# A helical minibinder against a Capnocytophaga Zn-ribbon-containing protein

The site on this target mixes methionine, leucine, isoleucine and tyrosine with lysines and glutamates on a largely helical surface. A binder has to cover the nonpolar side chains while leaving the charged ones access to water or a polar partner. The target was a Zn-ribbon-containing, possibly RNA-binding protein from Capnocytophaga, and the sequence used may be just one domain of it. Every structure and effect reported here came from computational prediction, not from measurement.

Target sequence: MDGNTNTLSEVIQQIVKQNHLTYGLQKASLPELWNELMGKAIAKYTSSVELKGSTLYVHLTSPALSNELSYGKSKIIDNLNERLGEPLIQKLIFLN

Starting binder, 72 residues: EEEEEEEERIRRLAEILDIAEDMLESPGEEGSGFLTPMFLRFLRIAKREFNIEDEEIRERIEDLIERLERAA

Structure prediction before any mutation:
Amino acid sequence: MDGNTNTLSEVIQQIVKQNHLTYGLQKASLPELWNELMGKAIAKYTSSVELKGSTLYVHLTSPALSNELSYGKSKIIDNLNERLGEPLIQKLIFLN
Amino acid sequence: EEEEEEEERIRRLAEILDIAEDMLESPGEEGSGFLTPMFLRFLRIAKREFNIEDEEIRERIEDLIERLERAA
Repeated sequence: MDGNTNTLSEVIQQIVKQNHLTYGLQKASLPELWNELMGKAIAKYTSSVELKGSTLYVHLTSPALSNELSYGKSKIIDNLNERLGEPLIQKLIFLN
Repeated sequence: EEEEEEEERIRRLAEILDIAEDMLESPGEEGSGFLTPMFLRFLRIAKREFNIEDEEIRERIEDLIERLERAA
């Protein structure tokens, strides 16, 4: 009864009670997280990654890649949020 | 005019093929497997709609589809 609930509650409490500093650190980590998630081939075409509010802006140097990744935006968002540990990103915009 | 648009379409297709092949040939780069359905969708549309007459490009598309289906 107590072991599993206490462990989960402790993790959730630490994450939820953290201040704006946690957001800033997560925001700063997104360029590297993007490269790790998407792989070297796609990182080669990525010039910048920036979170503003809940919208992630990604500059891609390939319009063809931007068009194709647009079909997978929701999966990209889900995978990034999973690595972040919370649903920080709600929208993804590709810029060229 | 129409030939220039076709050439650009083929060039963009080749760029996506290059990216997909590079993803599959990067051992230890496992994070991008979730993109497989997206690339499969693109490749299947390209195979169906472009009626690719360049045999090398057609073979690249078919090889990529087969490899991505195995990875899925």

The binder met the site with two helices and the loop between them. Helix 1 lay along target Ala41, Tyr45, Ala64 and Leu65, while helix 2 reached from target Leu37 and Met38 across to Glu68 and Tyr71. Each step altered the running best and was compared with it.

## The nonpolar patch and its surroundings

Step 1, L35V in helix 2, was predicted to improve binding and became the running best. Binder Leu35 had rested against target Met38, and valine kept that contact while adding target Ile42. Elsewhere, binder Phe39 also reached Ile42, and binder Asp22 gained a hydrogen bond to target Tyr45. The shorter side chain may have let both helices settle more closely.

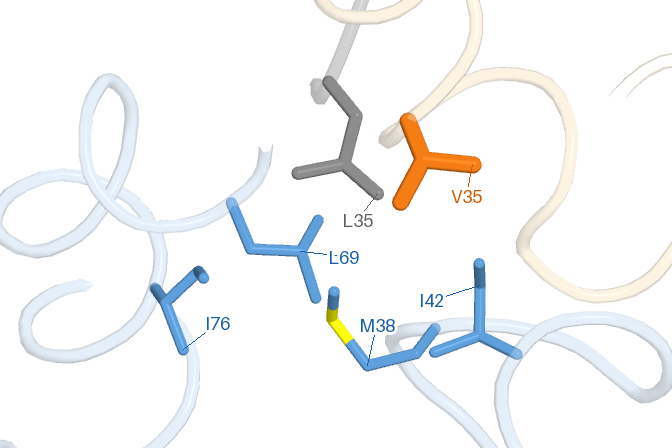
L35V beside target Met38, Ile42, Leu69 and Ile76, with the old side chain gray, the new one orange and the target's residues blue. Each close-up shows one of several predicted models, with close polar atoms joined by dashes; the discussion ignores those that don't recur across predictions.

Step 2 combined M23Q, E29D and M38L, and predicted binding was weaker. In the loop, binder Asp29 met target Gly39 and Lys40 and hydrogen-bonded to the Lys40 backbone, where glutamate had held no stable contact. Binder Gln23 stayed against target Ala41, and binder Leu38 lost methionine's faint contact with target Glu68. The cost could not be assigned to one substitution, and all three were dropped.

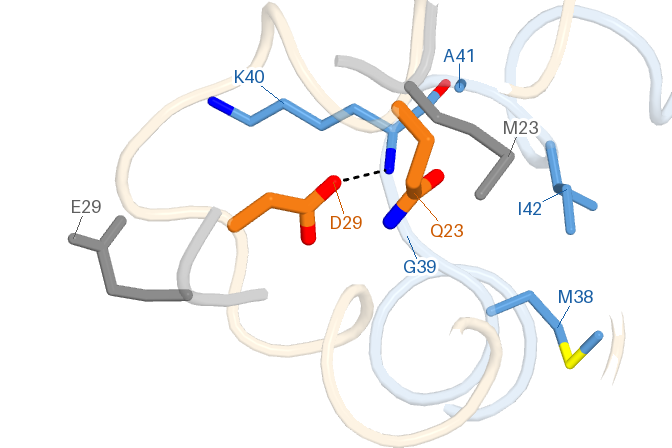
E29D and M23Q near target Met38, Gly39, Lys40, Ala41 and Ile42.

Step 3 made I19T, M38E and R41K, which were predicted to impair binding severely and were discarded. The variant could not be placed reliably on the target. Binder Ile19 had covered target Tyr45 and Leu65, while binder Met38 had grazed target Glu68, Leu69 and Gly72, and binder Arg41 had brushed target Tyr71. A polar threonine at a nonpolar contact and a new acid near Glu68 were both plausible causes.

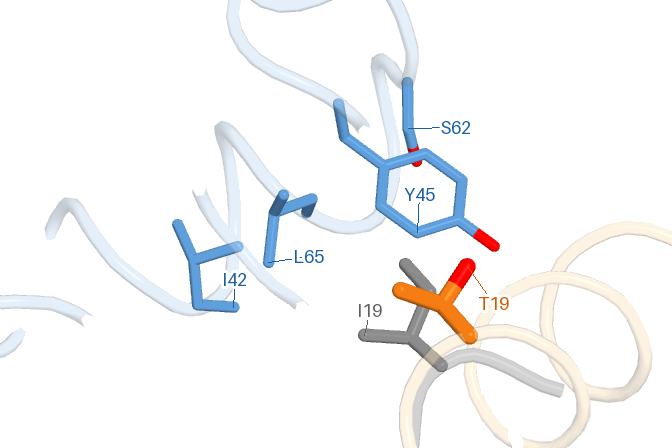
I19T laid onto the earlier design's pose, with target Ile42, Tyr45, Ser62 and Leu65.

## Helix 1 and the face around target Ala64 and Glu68

In step 4, E15D and F42Y gave stronger predicted binding, and both were carried forward. Binder Asp15 gave up glutamate's hydrogen bond to target Ser62 and only skimmed Ala64. In helix 2, binder Tyr42 lay against target Glu68 as phenylalanine had. A hydroxylated ring may suit that charged neighbor better, but no new contact explained the gain.

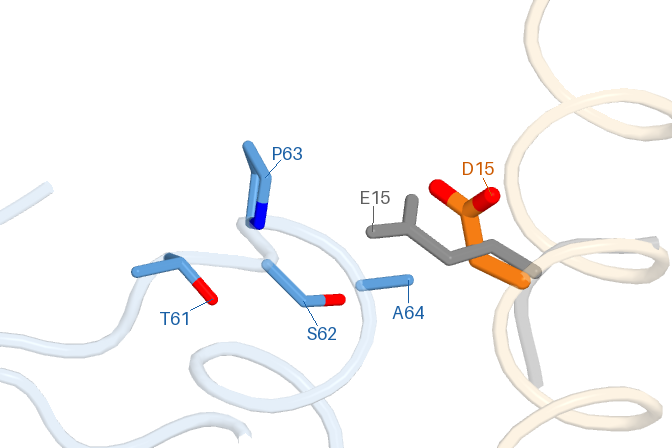
E15D facing target Thr61, Ser62, Pro63 and Ala64.

Step 5 made M23Q alone, which was predicted to impair binding, so methionine stayed. Either side chain touched target Ala41, but with glutamine, binder Phe39 lost target Ile42 and Leu65, while binder Met38 gained target Glu68. An amide at the edge of the nonpolar patch appeared to disturb the packing nearby.

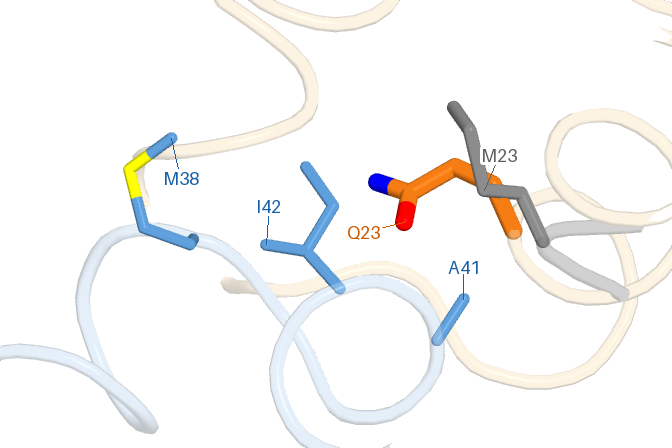
M23Q with target Met38, Ala41 and Ile42.

With I16L in step 6, predicted binding weakened and the running best stood. Binder Leu16 met target Ala64 and Glu68 just as isoleucine had, so the contacts offered no explanation. Since the two are isomers, shape probably mattered.

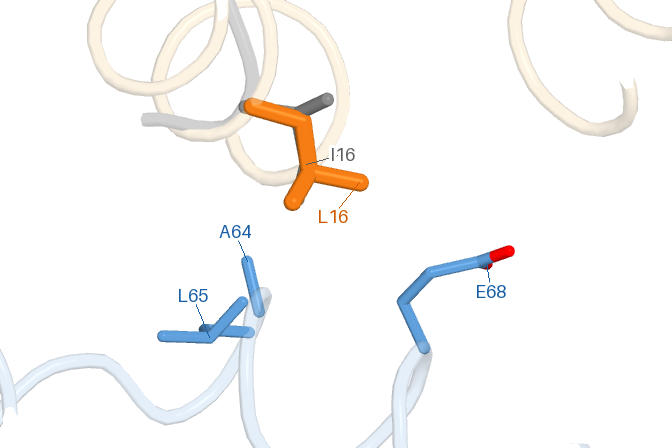
I16L against target Ala64, Leu65 and Glu68.

Step 7 brought together I19V, E29F and G31T, and predicted binding was far weaker. Binder Val19, a carbon shorter than isoleucine, kept target Tyr45 but lost Leu65. Binder Phe29, like the glutamate before it, found no lasting partner, and binder Thr31 lost glycine's light contact with target Glu36 through Gly39. Either loss could have contributed, and none of the set was kept.

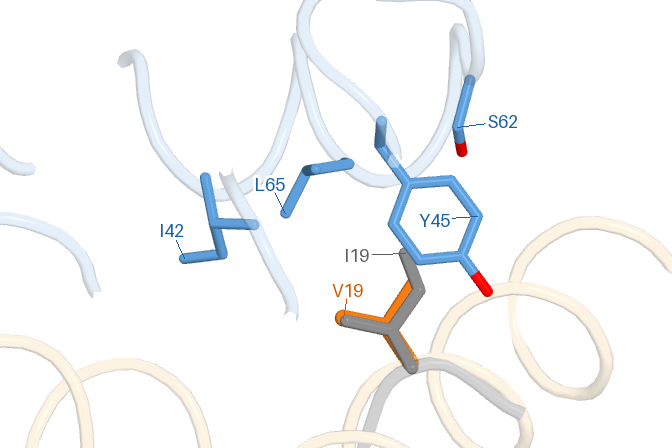
I19V with target Ile42, Tyr45, Ser62 and Leu65.

I16W, in step 8, was predicted to impair binding greatly and was set aside. Where binder Ile16 had fitted against target Ala64 and Glu68, tryptophan left the complex without a dependable model. Together with the leucine result, this suggested a snug space suited to isoleucine's shape, with little room for an indole ring.

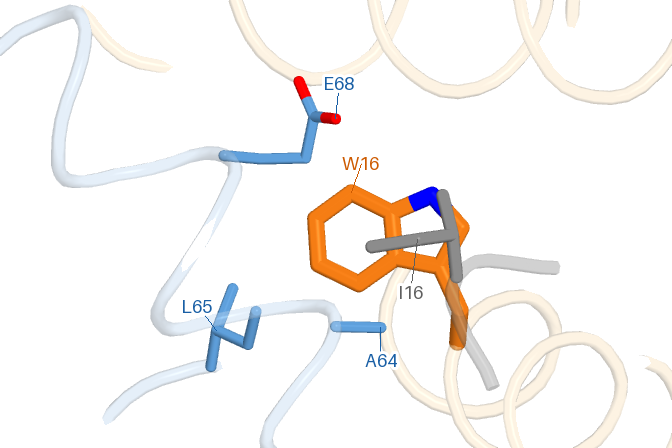
I16W beside target Ala64, Leu65 and Glu68.

## The loop at target Lys40 and the helix 1 contacts

Step 9 introduced S26I, E29D and S32A, which were predicted to improve binding and entered the running best. Binder Ser26 had only grazed target Lys40, whereas isoleucine lay against both Lys40 and Ala41, probably using the lysine's hydrocarbon stem. Binder Asp29, replacing an unengaged glutamate, met target Gly39 and Lys40 and hydrogen-bonded to the backbone of Lys40 and Ala41. In helix 2, binder Ala32 picked up light contact with target Met38 and Gly39. The credit belonged to the group, especially as E29D had also been part of the weaker step 2 variant.

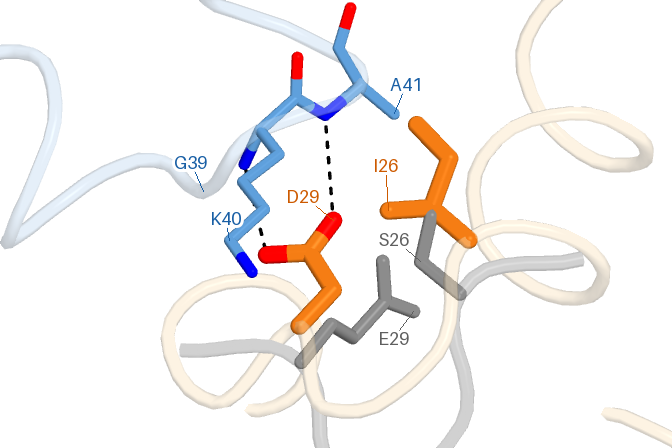
E29D and S26I around target Gly39, Lys40 and Ala41.

After D15N, I19A and Y42F in step 10, predicted binding was much weaker, and the variant was dropped. No trustworthy arrangement of the complex emerged. Binder Asp15 had been peripheral, and phenylalanine had served at position 42 before. That left alanine, too short to span target Tyr45 and Leu65 as binder Ile19 did, the likeliest cause, though it was not isolated.

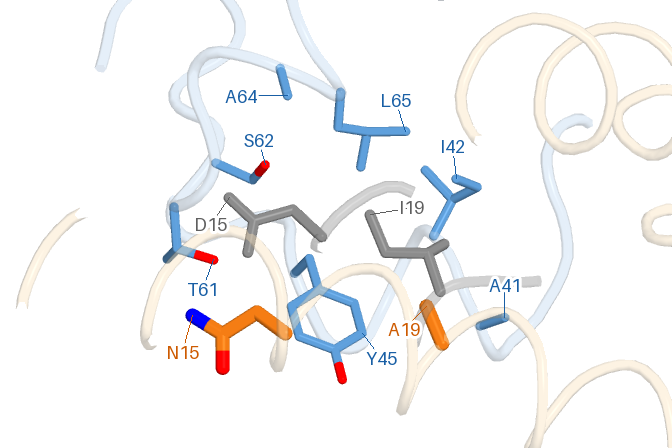
I19A and D15N with target Ala41, Ile42, Tyr45, Thr61, Ser62, Ala64 and Leu65.

## The rim at target Ser62 and the face of helix 2

Step 11, D15E, left predicted binding about the same, and aspartate was retained. Binder Glu15 hydrogen-bonded to target Ser62 and the Ala64 backbone and lay against Ala64, where aspartate had hardly touched either residue. Such bonds at the rim may simply replace bonds to water. The result hinted that F42Y had driven step 4, although the background had since changed.

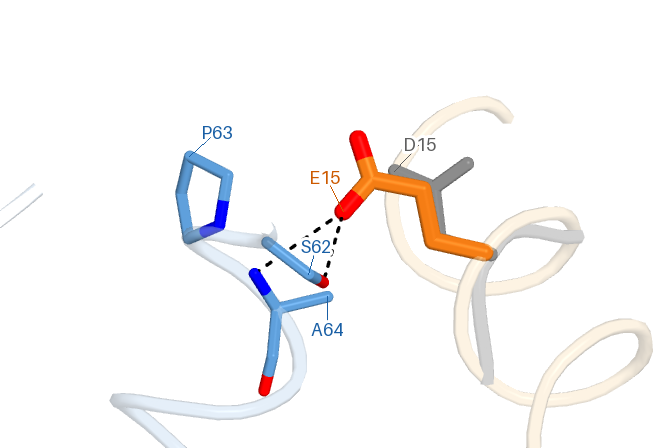
D15E with target Ser62, Pro63 and Ala64.

Step 12 paired D15E with G31L; this was predicted to impair binding and was not kept. Binder Glu15 made the same contacts as in step 11, where it had been neutral, which pointed to G31L. Binder Gly31 had sat lightly against target Glu36 through Gly39, and leucine held no stable contact. That close approach may depend on glycine's small size or backbone freedom.

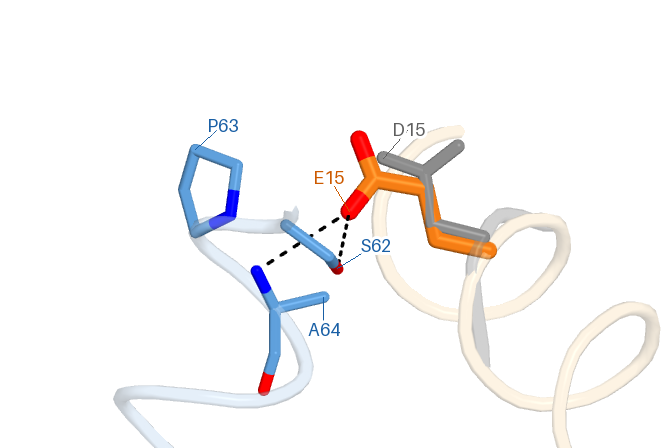
D15E next to target Ser62, Pro63 and Ala64.

Step 13 made F34N in helix 2, and predicted binding was weaker, so phenylalanine remained. The ring of binder Phe34 had covered target Leu37, Met38, Lys75, Ile76 and Asn79. Asparagine kept only Leu37, adding a hydrogen bond to its backbone, which apparently could not repay the loss of so much buried surface.

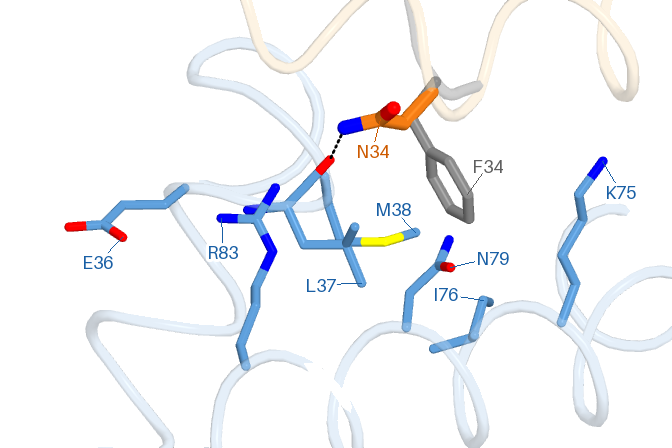
F34N among target Glu36, Leu37, Met38, Lys75, Ile76, Asn79 and Arg83.

D29E and F39A, in step 14, were predicted to impair binding sharply and were both discarded. The model found no convincing placement for the variant. Binder Asp29 had held the target backbone at Lys40 and Ala41, and binder Phe39 had bridged target Ile42 and Leu65. Earlier designs had tolerated Glu29, so removing the ring was the stronger suspect, without being proven.

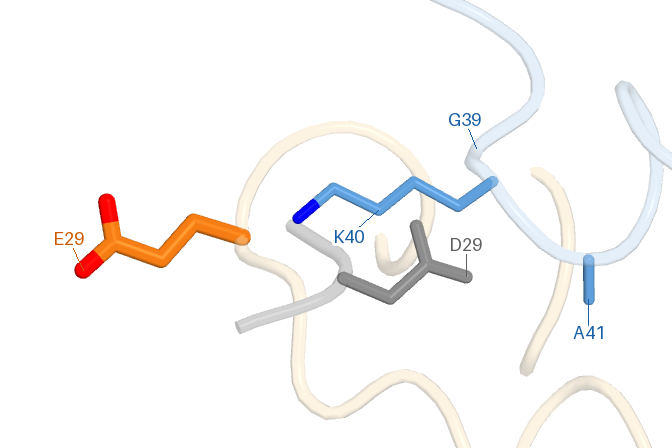
D29E laid onto the earlier design's pose, with target Gly39, Lys40 and Ala41.

For D15R in step 15, predicted binding was weaker and the running best was unchanged. Binder Arg15 lay against target Ala64 more fully than aspartate had, but formed no polar bond to the target. Both acids had done about equally well, so the reversed charge may have mattered, perhaps through repulsion from nearby binder Arg12.

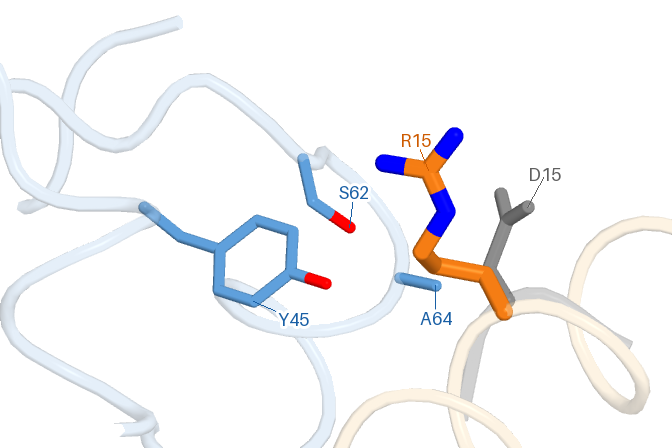
D15R near target Tyr45, Ser62 and Ala64.

## The loop and the patch around target Ile42

Step 16 combined I19M and G28D, and predicted binding was far weaker; neither was carried forward. Binder Met19 still met target Tyr45 and Leu65, and binder Asp28 brushed target Lys40 as glycine had. The contacts did not explain the drop, though a flexible methionine might fill the space less firmly than isoleucine.

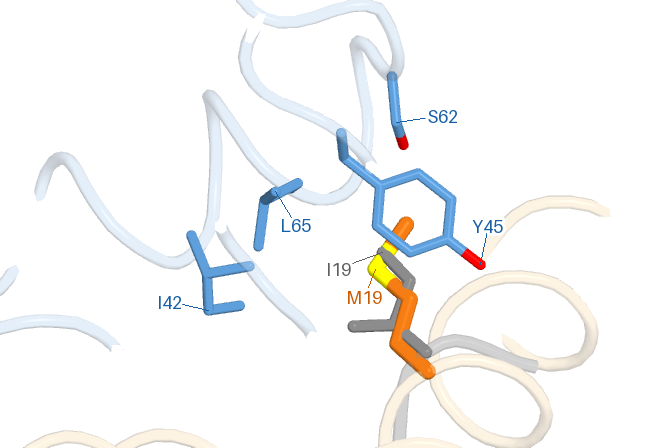
I19M with target Ile42, Tyr45, Ser62 and Leu65.

Step 17, G28W in the loop, was predicted to improve binding and became the running best. Binder Gly28 had grazed target Lys40, yet tryptophan made no persistent target contact. Binder Asp29 also lost its packing against target Gly39 and Lys40 and its hydrogen bond to Ala41. The contacts therefore did not account for the gain, which may have come from a change in the loop's own conformation.

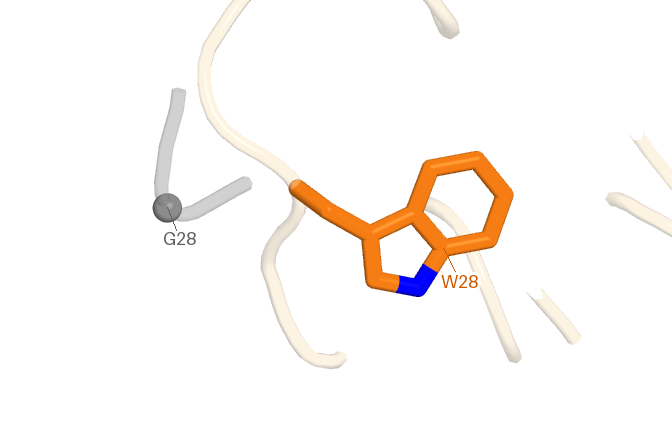
G28W, with no target residue close enough to be drawn.

In step 18, V35L was predicted to impair binding severely, and valine stayed. Binder Val35 had nestled against target Met38 and Ile42, while the leucine variant had no reliable bound structure. Leucine had been accommodated in the starting design, so the intervening substitutions may have left less room for it. Both comparisons favored valine.

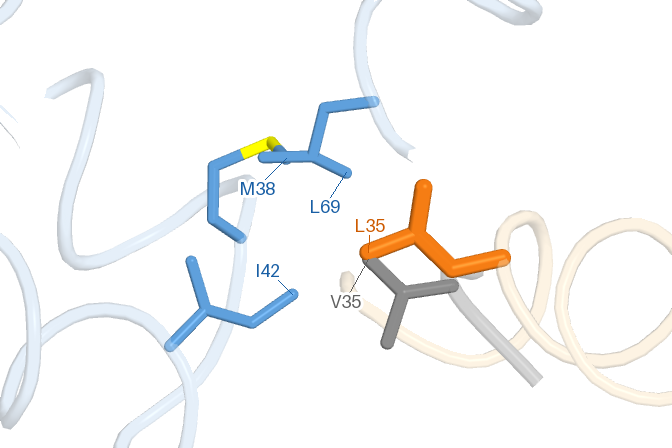
V35L beside target Met38, Ile42 and Leu69.

## What the site wants

The best design came from step 17 and carried E15D, S26I, G28W, E29D, S32A, L35V and F42Y. Its predicted binding was far stronger than that of the start, and its interface was modelled with confidence.

Final binder: EEEEEEEERIRRLADILDIAEDMLEIPWDEGAGFVTPMFLRYLRIAKREFNIEDEEIRERIEDLIERLERAA

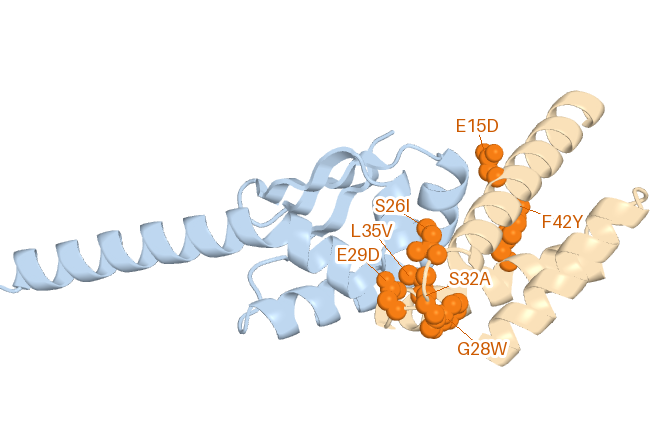
The whole final complex, with the target pale blue, the binder pale orange and the side chains that differ from the start as orange spheres.

The predictions favored closely fitted nonpolar side chains at the center. Single substitutions supported binder Ile16 against target Ala64 and Glu68, Met23 on target Ala41, Phe34 between target Leu37 and Ile76, and Val35 on target Met38 and Ile42. Binder Ile19, on target Tyr45 and Leu65, and Phe39, on target Ile42 and Leu65, also looked important, though they were only changed alongside other residues.

At the edges, the favored design had binder Ile26 and Asp29 at target Lys40, and Tyr42 against target Glu68, all gained in groups. Its model also showed salt bridges from binder Asp22 to target Lys44 and from binder Arg41 to target Glu68. Either acid served at binder position 15, and tryptophan was favored over glycine at 28 without an evident target partner.

The predictions argued against polar replacements at binder positions 23 and 34, leucine or tryptophan at 16, leucine at 35, bulk at 31 and arginine at 15. Added hydrogen bonds were a poor guide to predicted binding, and preserving the nonpolar fit appeared to matter more.